Side-chain swaps in a minibinder against a Catenibacterium ATP-binding cassette protein

A methionine lies on one helix of the target, an ATP-binding cassette domain-containing protein from Catenibacterium, with leucines nearby and an arginine as its next neighbour. This meeting of nonpolar and charged surface is part of the site covered by an 81-residue minibinder. All structures and binding effects described here are computed, not measured, and may be mistaken.

Target sequence: MIELKNITKHYDTKIIFDHFNLTIEKNELVAIVGNSGSGKSTLLNIMGLLEEIEEGEIIINHHSISNKKDALLLMRYDIGYMFQNNALIDDYTVKENLDIVLKYSKLNKKEKLNAVKQALTTVGLEGYENRKIYSLSGGEAQRIAFCKLLLKKPKIVLCDEPTGSLDETNTKMMMNLLLEYHHNGATVVIVTHDLDVAKLCERVIHI

Starting binder sequence: MDDDFDDEDLEDIFEEAIEAINDYLRVAGKSRHARRLAKRALEFAEAALEAGDIEILATIVHFIKREQPRYREAEARRRRR

A model of the two together, with the target as the first chain:
Amino acid sequence: MIELKNITKHYDTKIIFDHFNLTIEKNELVAIVGNSGSGKSTLLNIMGLLEEIEEGEIIINHHSISNKKDALLLMRYDIGYMFQNNALIDDYTVKENLDIVLKYSKLNKKEKLNAVKQALTTVGLEGYENRKIYSLSGGEAQRIAFCKLLLKKPKIVLCDEPTGSLDETNTKMMMNLLLEYHHNGATVVIVTHDLDVAKLCERVIHI
Amino acid sequence: MDDDFDDEDLEDIFEEAIEAINDYLRVAGKSRHARRLAKRALEFAEAALEAGDIEILATIVHFIKREQPRYREAEARRRRR
């Protein structure tokens, strides 16, 4: 699903990766672990096409990704991102945030409303459509961010410390949601320093 | 917000992306890596604006806002040397 071939990456004078190779198979659930400064988030940014490389090749779905237009199409349709600081617009309502990912869907207006309702029910936030994001707890906001994945339906999910700001109870809820999404056919990559989160994954990569 | 997004919504989120990029560069602009990352973020934001892709714009805003604290942590480690 994702192939990194001979990746070289520098931060100024520091070498982060030197001819680094990694393959993530279709439908894998993978944790990436390592010390602060080891390049975990950089690796995820590279896989998500958000960060450039100095050398090497990025292959997604058997296609080498070499131009911005191809990268944008993958970002639109195939890749979903979950960051520790959620990607939500604070002044928008829950429904307004979720409608953003439905822009390119084939759903009519009634179908979009029903999809939003079903996604909210799945994450235990039924009835939240008209709440402003800034009025939500951190755990609630992160579950709304997960609703974006449910509606976008990406085949590749890239998570950078998706539970890093959550207490133990909310961490378990979020991980159960991610595990279920993976079991429904997605490739999921999780950068984390939490070994209990990493133990839930099928494969652990130490960097 | 209406069911359809308009050009004003796109421009508002694009301006937020530019502000986030500028804030990042105020902190990290001496780093060649940070300048290259900001340039790529700007290129994606401009392409997303042209394509009308509000979700990618929001992703860029979020991505850049995350990179600023990472830069500050890396600087703190360097100073302890």

The binder's second helix runs past target E51, E52, L72 and M75, while its third reaches target Y81, F83 and I100. Each trial applies several swaps to the parent sequence, meaning the best design so far, and is judged against it.

Trial 1 makes I56E and R77Q in the third helix. Binder I56 rests against target L72, M75 and R76, while R77 grazes target S36 and G37. Predicted binding is greatly reduced, and the binder can no longer be placed with confidence. A likely cause is the cost of burying a carboxylate against leucine and methionine, although the swaps are not tested separately.

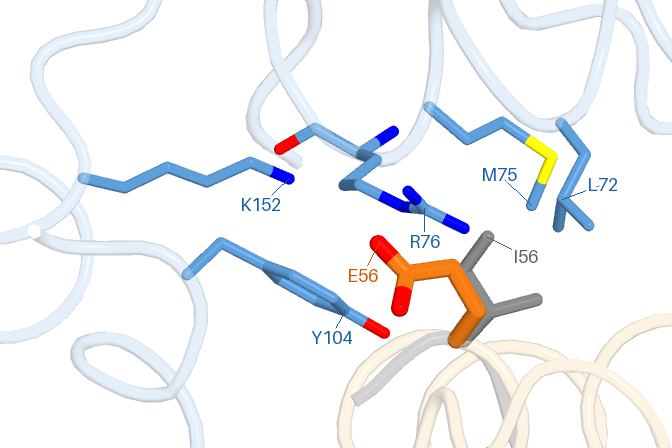
Binder swap I56E near target L72, M75 and R76, with the old side chain gray, the new one orange and target residues blue. Each close-up shows one of several predicted models, with close polar atoms joined by dashes; the text goes by what most predictions agree on, which may be fewer bonds.

Trial 2 pairs A51D, at the end of the second helix, with T59I in the third. The alanine lightly touches target R76 and Y104, and the threonine lies against target Y81. Predicted binding is improved, and this becomes the parent sequence. Binder D51 forms a salt bridge with target R76, and I59 reaches target F83 as well as Y81. Either the charge pairing or the fuller cover of the aromatic rings could account for the gain.

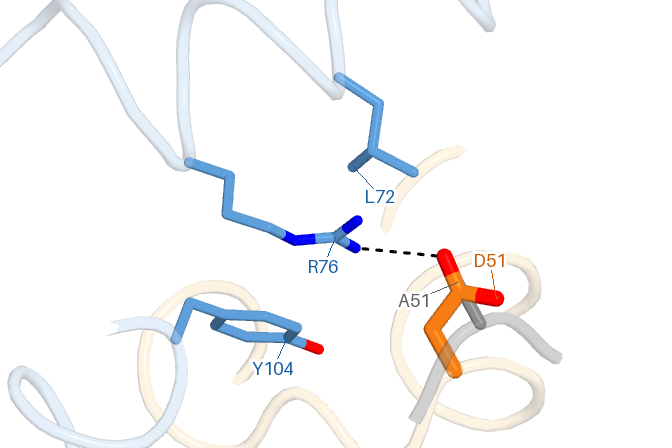
Binder swap A51D beside target L72, R76 and Y104.

Trial 3 combines A48L, at a second-helix position with no stable target contact, and H62A, where the histidine hydrogen-bonds to the backbone of target N86 and touches A87. The pair is predicted to be harmless, but is not kept. The leucine meets target L72, while the alanine touches target F83 and A87 and bonds through its backbone to N85. Gains and losses may cancel.

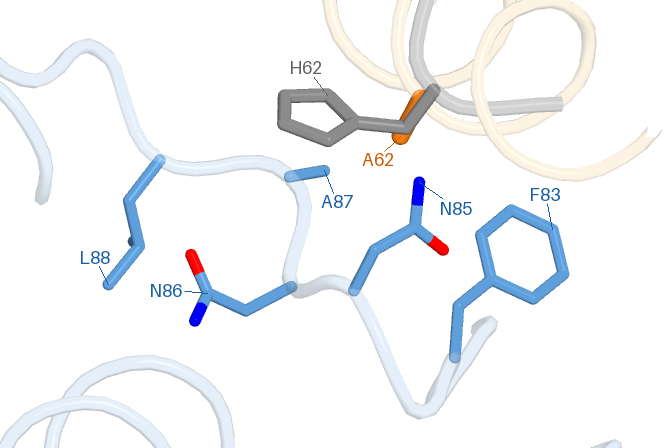
Binder swap H62A with target F83, N85, N86 and A87.

Trial 4 introduces I13W and I56D. Binder I13, in the first helix, skims target I89, and I56 sits on target L72, M75 and R76. The variant is expected to be a far weaker binder, and no reliable complex emerges. The bulky tryptophan may contribute, but the resemblance to trial 1 suggests that position 56 does not accept an acid.

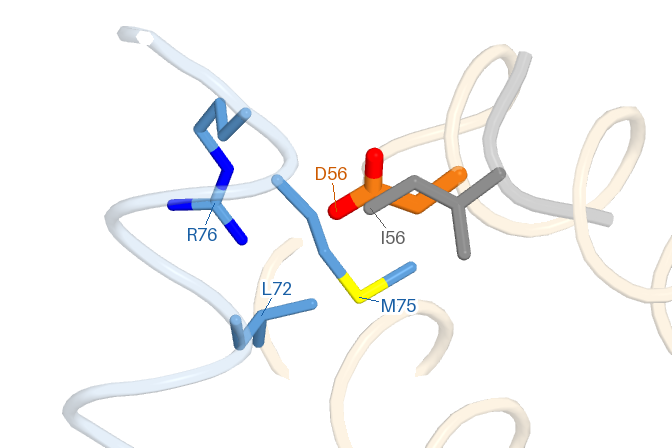
Binder swap I56D against target L72, M75 and R76.

Trial 5 makes A47F, D53Y and E55M. The alanine brushes target L72, the loop aspartate pairs with target R76, and the glutamate pairs with target K148 while touching I100 and V101. Together the swaps are predicted to be very harmful, leaving the binding mode uncertain. Removing acids that face basic residues is a plausible cause, as is crowding by the new rings.

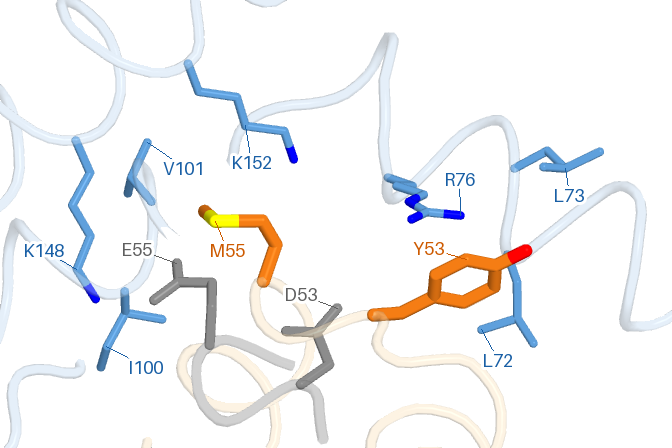
Binder swaps E55M and D53Y among target R76, I100, V101, K148 and K152.

Trial 6 tests I59F and Y71I in the third helix, where the isoleucine contacts target Y81 and F83 and the tyrosine contacts target Y11. Predicted binding is essentially unchanged, so the parent sequence stays. Binder F59 extends to target L50 and M75, whereas I71 loses hold of the target. There appears to be room for a ring at position 59, though the other swap could mask any benefit.

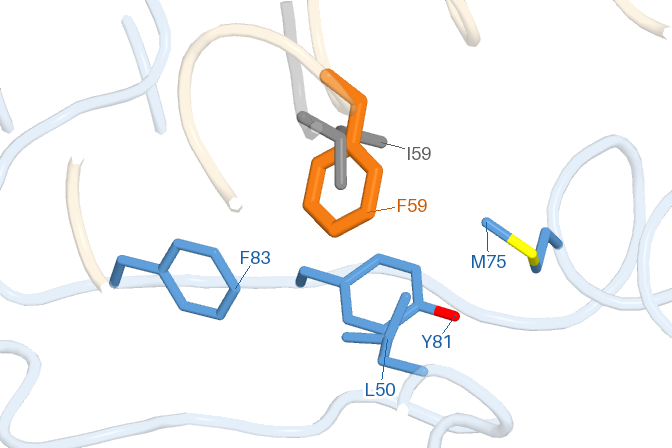
Binder swap I59F with target L50, M75, Y81 and F83.

Trial 7 brings together S31K, R40V, F44Y and D53Y. Binder S31 hydrogen-bonds to target D12, and R40 to the backbone of target L49 while pairing with E52. Binder F44 covers target K68, A71, L72 and M75, and D53 pairs with target R76. Predicted binding is sharply reduced, with no dependable placement. Several polar links are removed as a hydroxyl enters a largely nonpolar patch, so no single cause can be assigned.

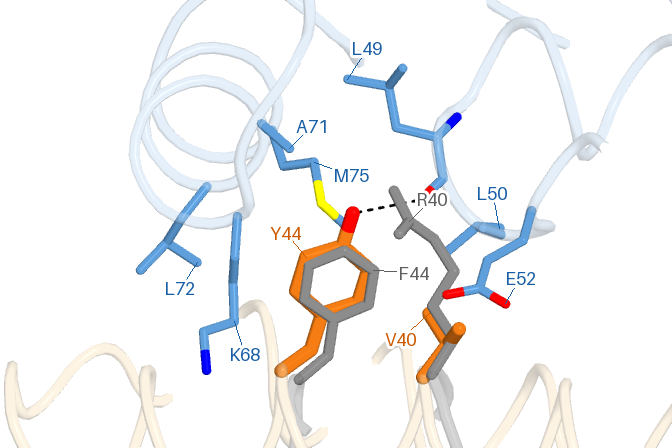
Binder swaps F44Y and R40V near target L49, E52, L72 and M75.

Trial 8 makes F5Q, D9I and F44A. Near the binder's N terminus, F5 touches target I100 and D9 hydrogen-bonds to target Y92; F44 lies along the helix bearing target M75. A weaker binder is expected. The glutamine bonds to target E96 and the isoleucine leans on target Y92, but A44 makes no lasting contact. Lost hydrophobic burial probably outweighs the new interactions.

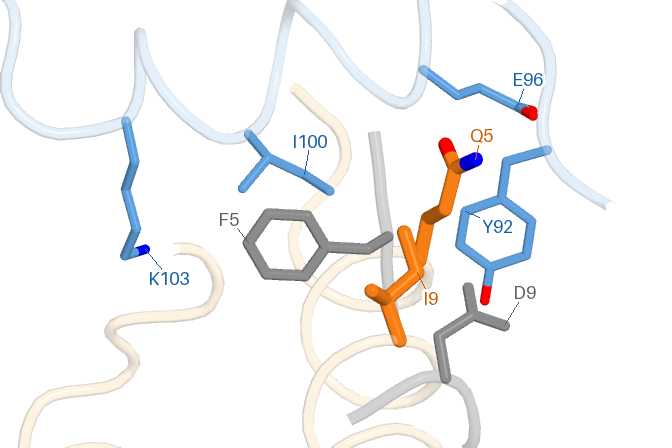
Binder swaps F5Q and D9I with target Y92, E96, I100 and K103.

Trial 9 combines I13V, near target I89, with L37E, R40P and F44L along the second helix. Binder L37 touches target E51, R40 engages target L49, E51 and E52, and F44 covers the patch around target L72. The set is predicted to be strongly harmful. The binder shifts, and its S31 and R32 lose their hydrogen bonds to target D12. Proline may distort the helix as well as removing a salt bridge, and the new glutamate may be repelled by this acidic region.

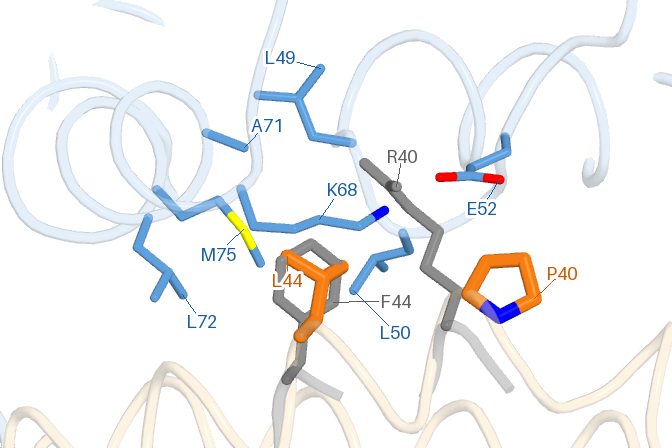
Binder swaps F44L and R40P beside target E52, K68, L72 and M75.

Trial 10 makes I13V, E19Q, I54M and A58V. Binder I13 and A58 only graze target I89, the alanine also skimming A87; I54 rests on target I100, and E19 has no regular partner. This design is expected to be a stronger binder, and all four swaps are carried forward. Binder V58 now sits against target A87 and I89, and H62 moves its hydrogen bond from the backbone of target N86 to that of L88. The other swapped positions contact much what they did before, so better filling at position 58 is a plausible but unproven explanation.

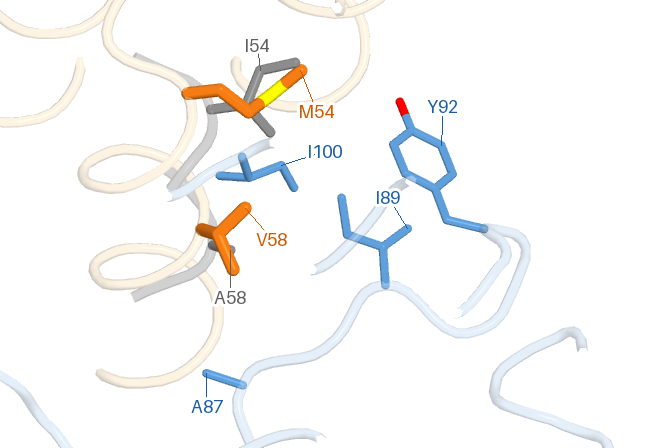
Binder swaps A58V and I54M with target A87, I89, Y92 and I100.

Trial 11 tests R36K, L37M and F44L. The arginine pairs with target E52 and E54, the leucine touches target E51, and the phenylalanine spans target K68, A71, L72 and M75. Predicted binding is about the same, and the swaps are set aside. Binder K36 retains only the bridge to target E54, M37 stays on target E51, and L44 settles on target L50 and M75. Conserving charge and nonpolar character seems sufficient here.

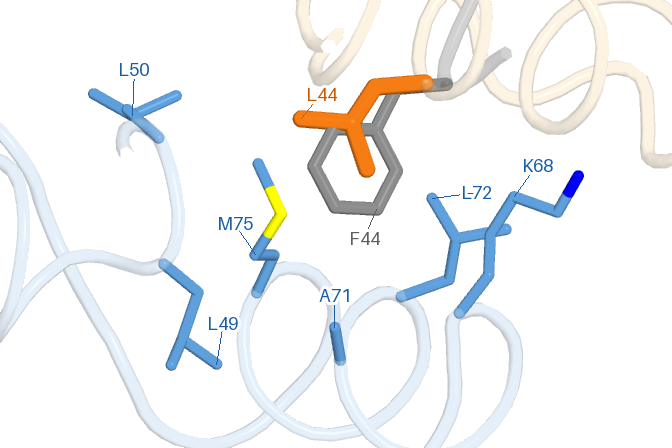
Binder swap F44L among target L50, K68, A71, L72 and M75.

Trial 12 introduces R40Y, F44R and D53Q. Binder R40 and D53 form salt bridges with target E52 and R76 respectively, and F44 lies over target L72 and M75. Predicted binding is reduced. The tyrosine and glutamine still touch those partners but cannot pair charges, while R44 trades nonpolar packing for a hydrogen bond to the backbone of target L49. Any of these losses could matter.

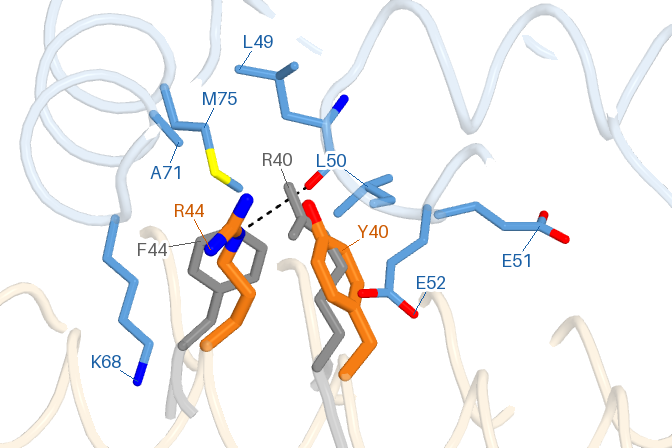
Binder swaps R40Y and F44R near target L49, L50, E51, E52 and M75.

Trial 13 makes F5I, L37I and E55L. Binder F5 spreads over target Y92, E96, D99 and I100, L37 touches target E51, and E55 lies on target I100 and V101 while pairing with K152. The swaps are predicted to be harmless and are not retained. Binder I5 keeps target I100, I37 keeps target E51, and L55 contacts target I100 and K152. The charge at position 55 thus appears dispensable, making its loss a less likely explanation for trial 5.

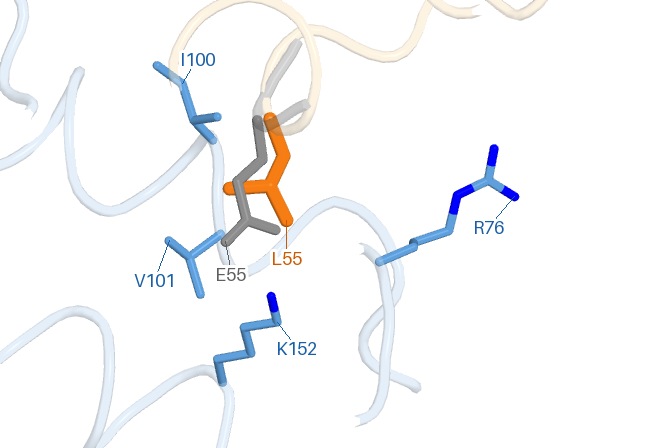
Binder swap E55L with target R76, I100, V101 and K152.

Trial 14 combines K30R, F44L and R66M. The loop lysine has no stable contact, the phenylalanine covers target K68, A71, L72 and M75, and the arginine touches target F83 and pairs with D160. The combination is predicted to be helpful and becomes the parent sequence. Binder R30 remains free, L44 meets target L50 and M75, and M66 lies along target F83, Q84, N85 and D160. Since F44L brings no evident gain in trial 11, the methionine's broader packing is the likelier contributor, though it is not isolated.

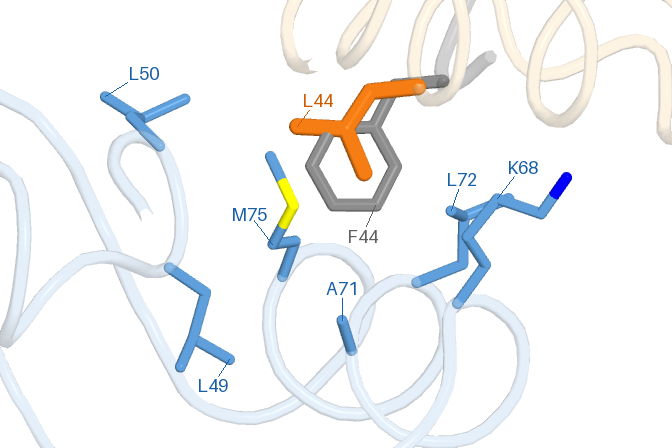
Binder swap F44L beside target L49, L50, L72 and M75.

Trial 15 makes F5Y, V13I, L44R and I59L. Binder F5 covers the patch around target I100, V13 skims target I89, L44 contacts target L50 and M75, and I59 contacts target Y81 and F83. The result is expected to bind more weakly. Binder Y5 touches target I100 and K103, and I13 and L59 gain some packing. Binder R44 bonds to the backbone of target L49, while R40 loses that bond. As in trial 12, a charge at position 44 may suit its nonpolar surroundings poorly.

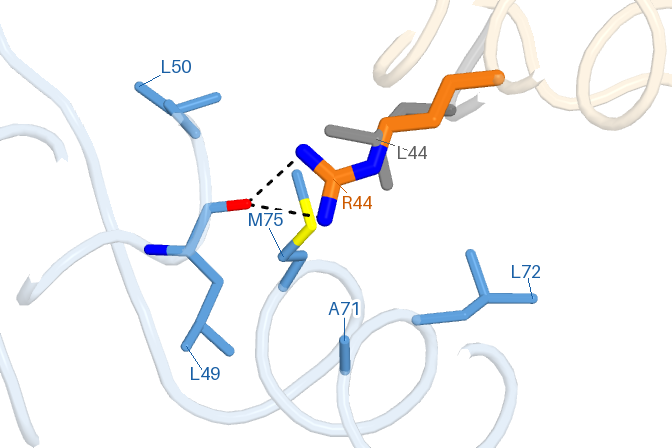
Binder swap L44R with target L49, L50, A71, L72 and M75.

Trial 16 pairs A47M with I56L. Both original residues touch target L72, and the isoleucine also touches M75. Predicted binding is effectively unchanged, and the parent sequence stands. Binder M47 reaches target K68 as well as L72, while L56 keeps only target M75. Unlike the acids tried earlier, leucine preserves a nonpolar surface at position 56, which may explain the tolerance.

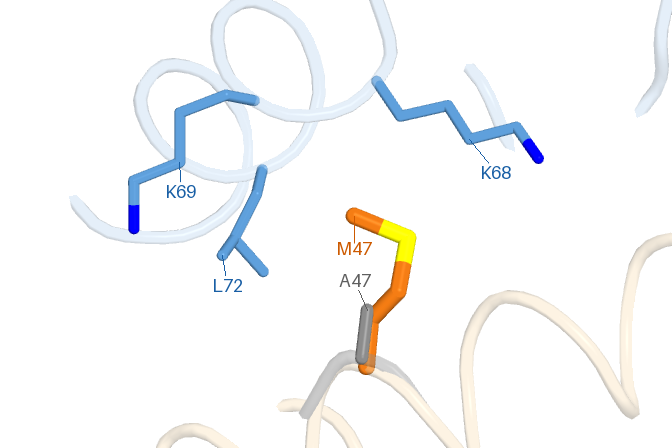
Binder swap A47M near target K68, K69 and L72.

Trial 17 tests I59A, M66S and R81Y. Binder I59 and M66 both bear on target F83 and its neighbours, whereas the terminal arginine has no consistent partner. These swaps are predicted to be harmful. The alanine scarcely reaches target Y81 and F83, and neither the serine nor the new tyrosine holds a contact. The short side chains probably leave the target's aromatic patch poorly covered.

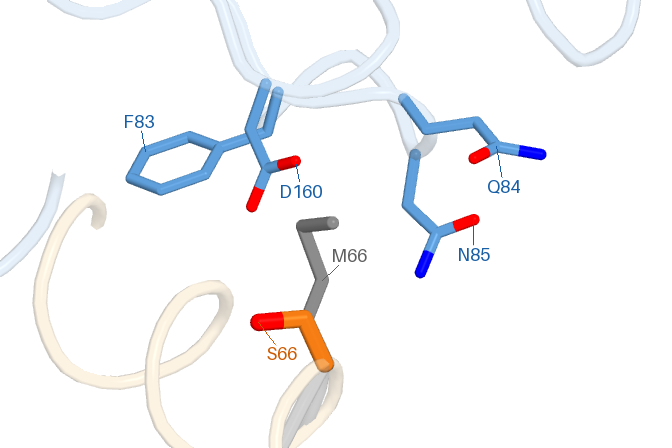
Binder swap M66S with target F83, Q84, N85 and D160.

Trial 18 makes M1E, M66Y and R77Y. Binder M1 brushes target K112, M66 lies along target F83, Q84, N85 and D160, and R77 touches target S36. Predicted binding is reduced. Binder Y66 retains only target N85, and the other new residues make no lasting contact. A rigid ring may follow this surface less well than flexible methionine, although the loss at position 77 could also contribute.

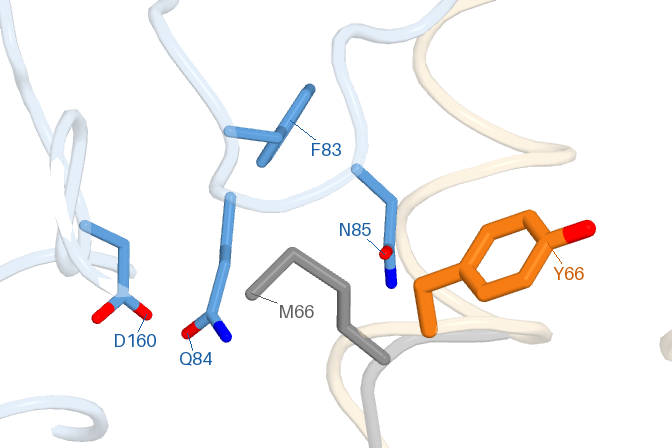
Binder swap M66Y beside target F83, Q84, N85 and D160.

The best design overall comes from trial 14 and carries I13V, E19Q, K30R, F44L, A51D, I54M, A58V, T59I and R66M. Its predicted binding is greatly improved over the start, and its interface is modelled with confidence.

Final binder sequence: MDDDFDDEDLEDVFEEAIQAINDYLRVAGRSRHARRLAKRALELAEAALEDGDMEILVIIVHFIKMEQPRYREAEARRRRR

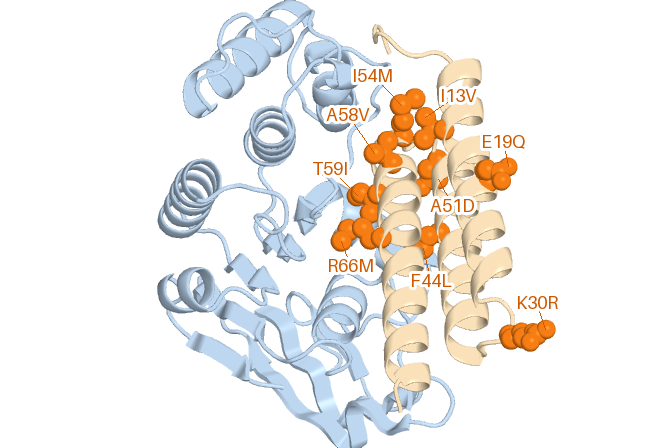
The whole final complex, with the target pale blue, the binder pale orange and side chains that differ from the start as orange spheres.

The predictions favor a binder with a nonpolar centre, with the caveat that every swap is judged alongside others. That centre has leucine or phenylalanine at binder position 44 and isoleucine or leucine at 56, both against target M75. It continues with a sizeable hydrophobic residue at 59 over target Y81 and F83, valine at 58 beside target I89, and methionine at 66 along target F83 to N85.

Around it, the predictions favor complementary charges: basic residues at binder positions 36 and 40 facing target E54 and E52, and aspartates at 51 and 53 facing target R76, with binder residues 31 to 33 hydrogen-bonding to target D12. Binder positions 55 and 62 appear more permissive. The changes to avoid are those that accompany weaker predicted binding: an acid at 56, arginine or alanine at 44, small residues at 59 and 66, tyrosine at 66, proline within the second helix, and loss of the charges at 40 and 53.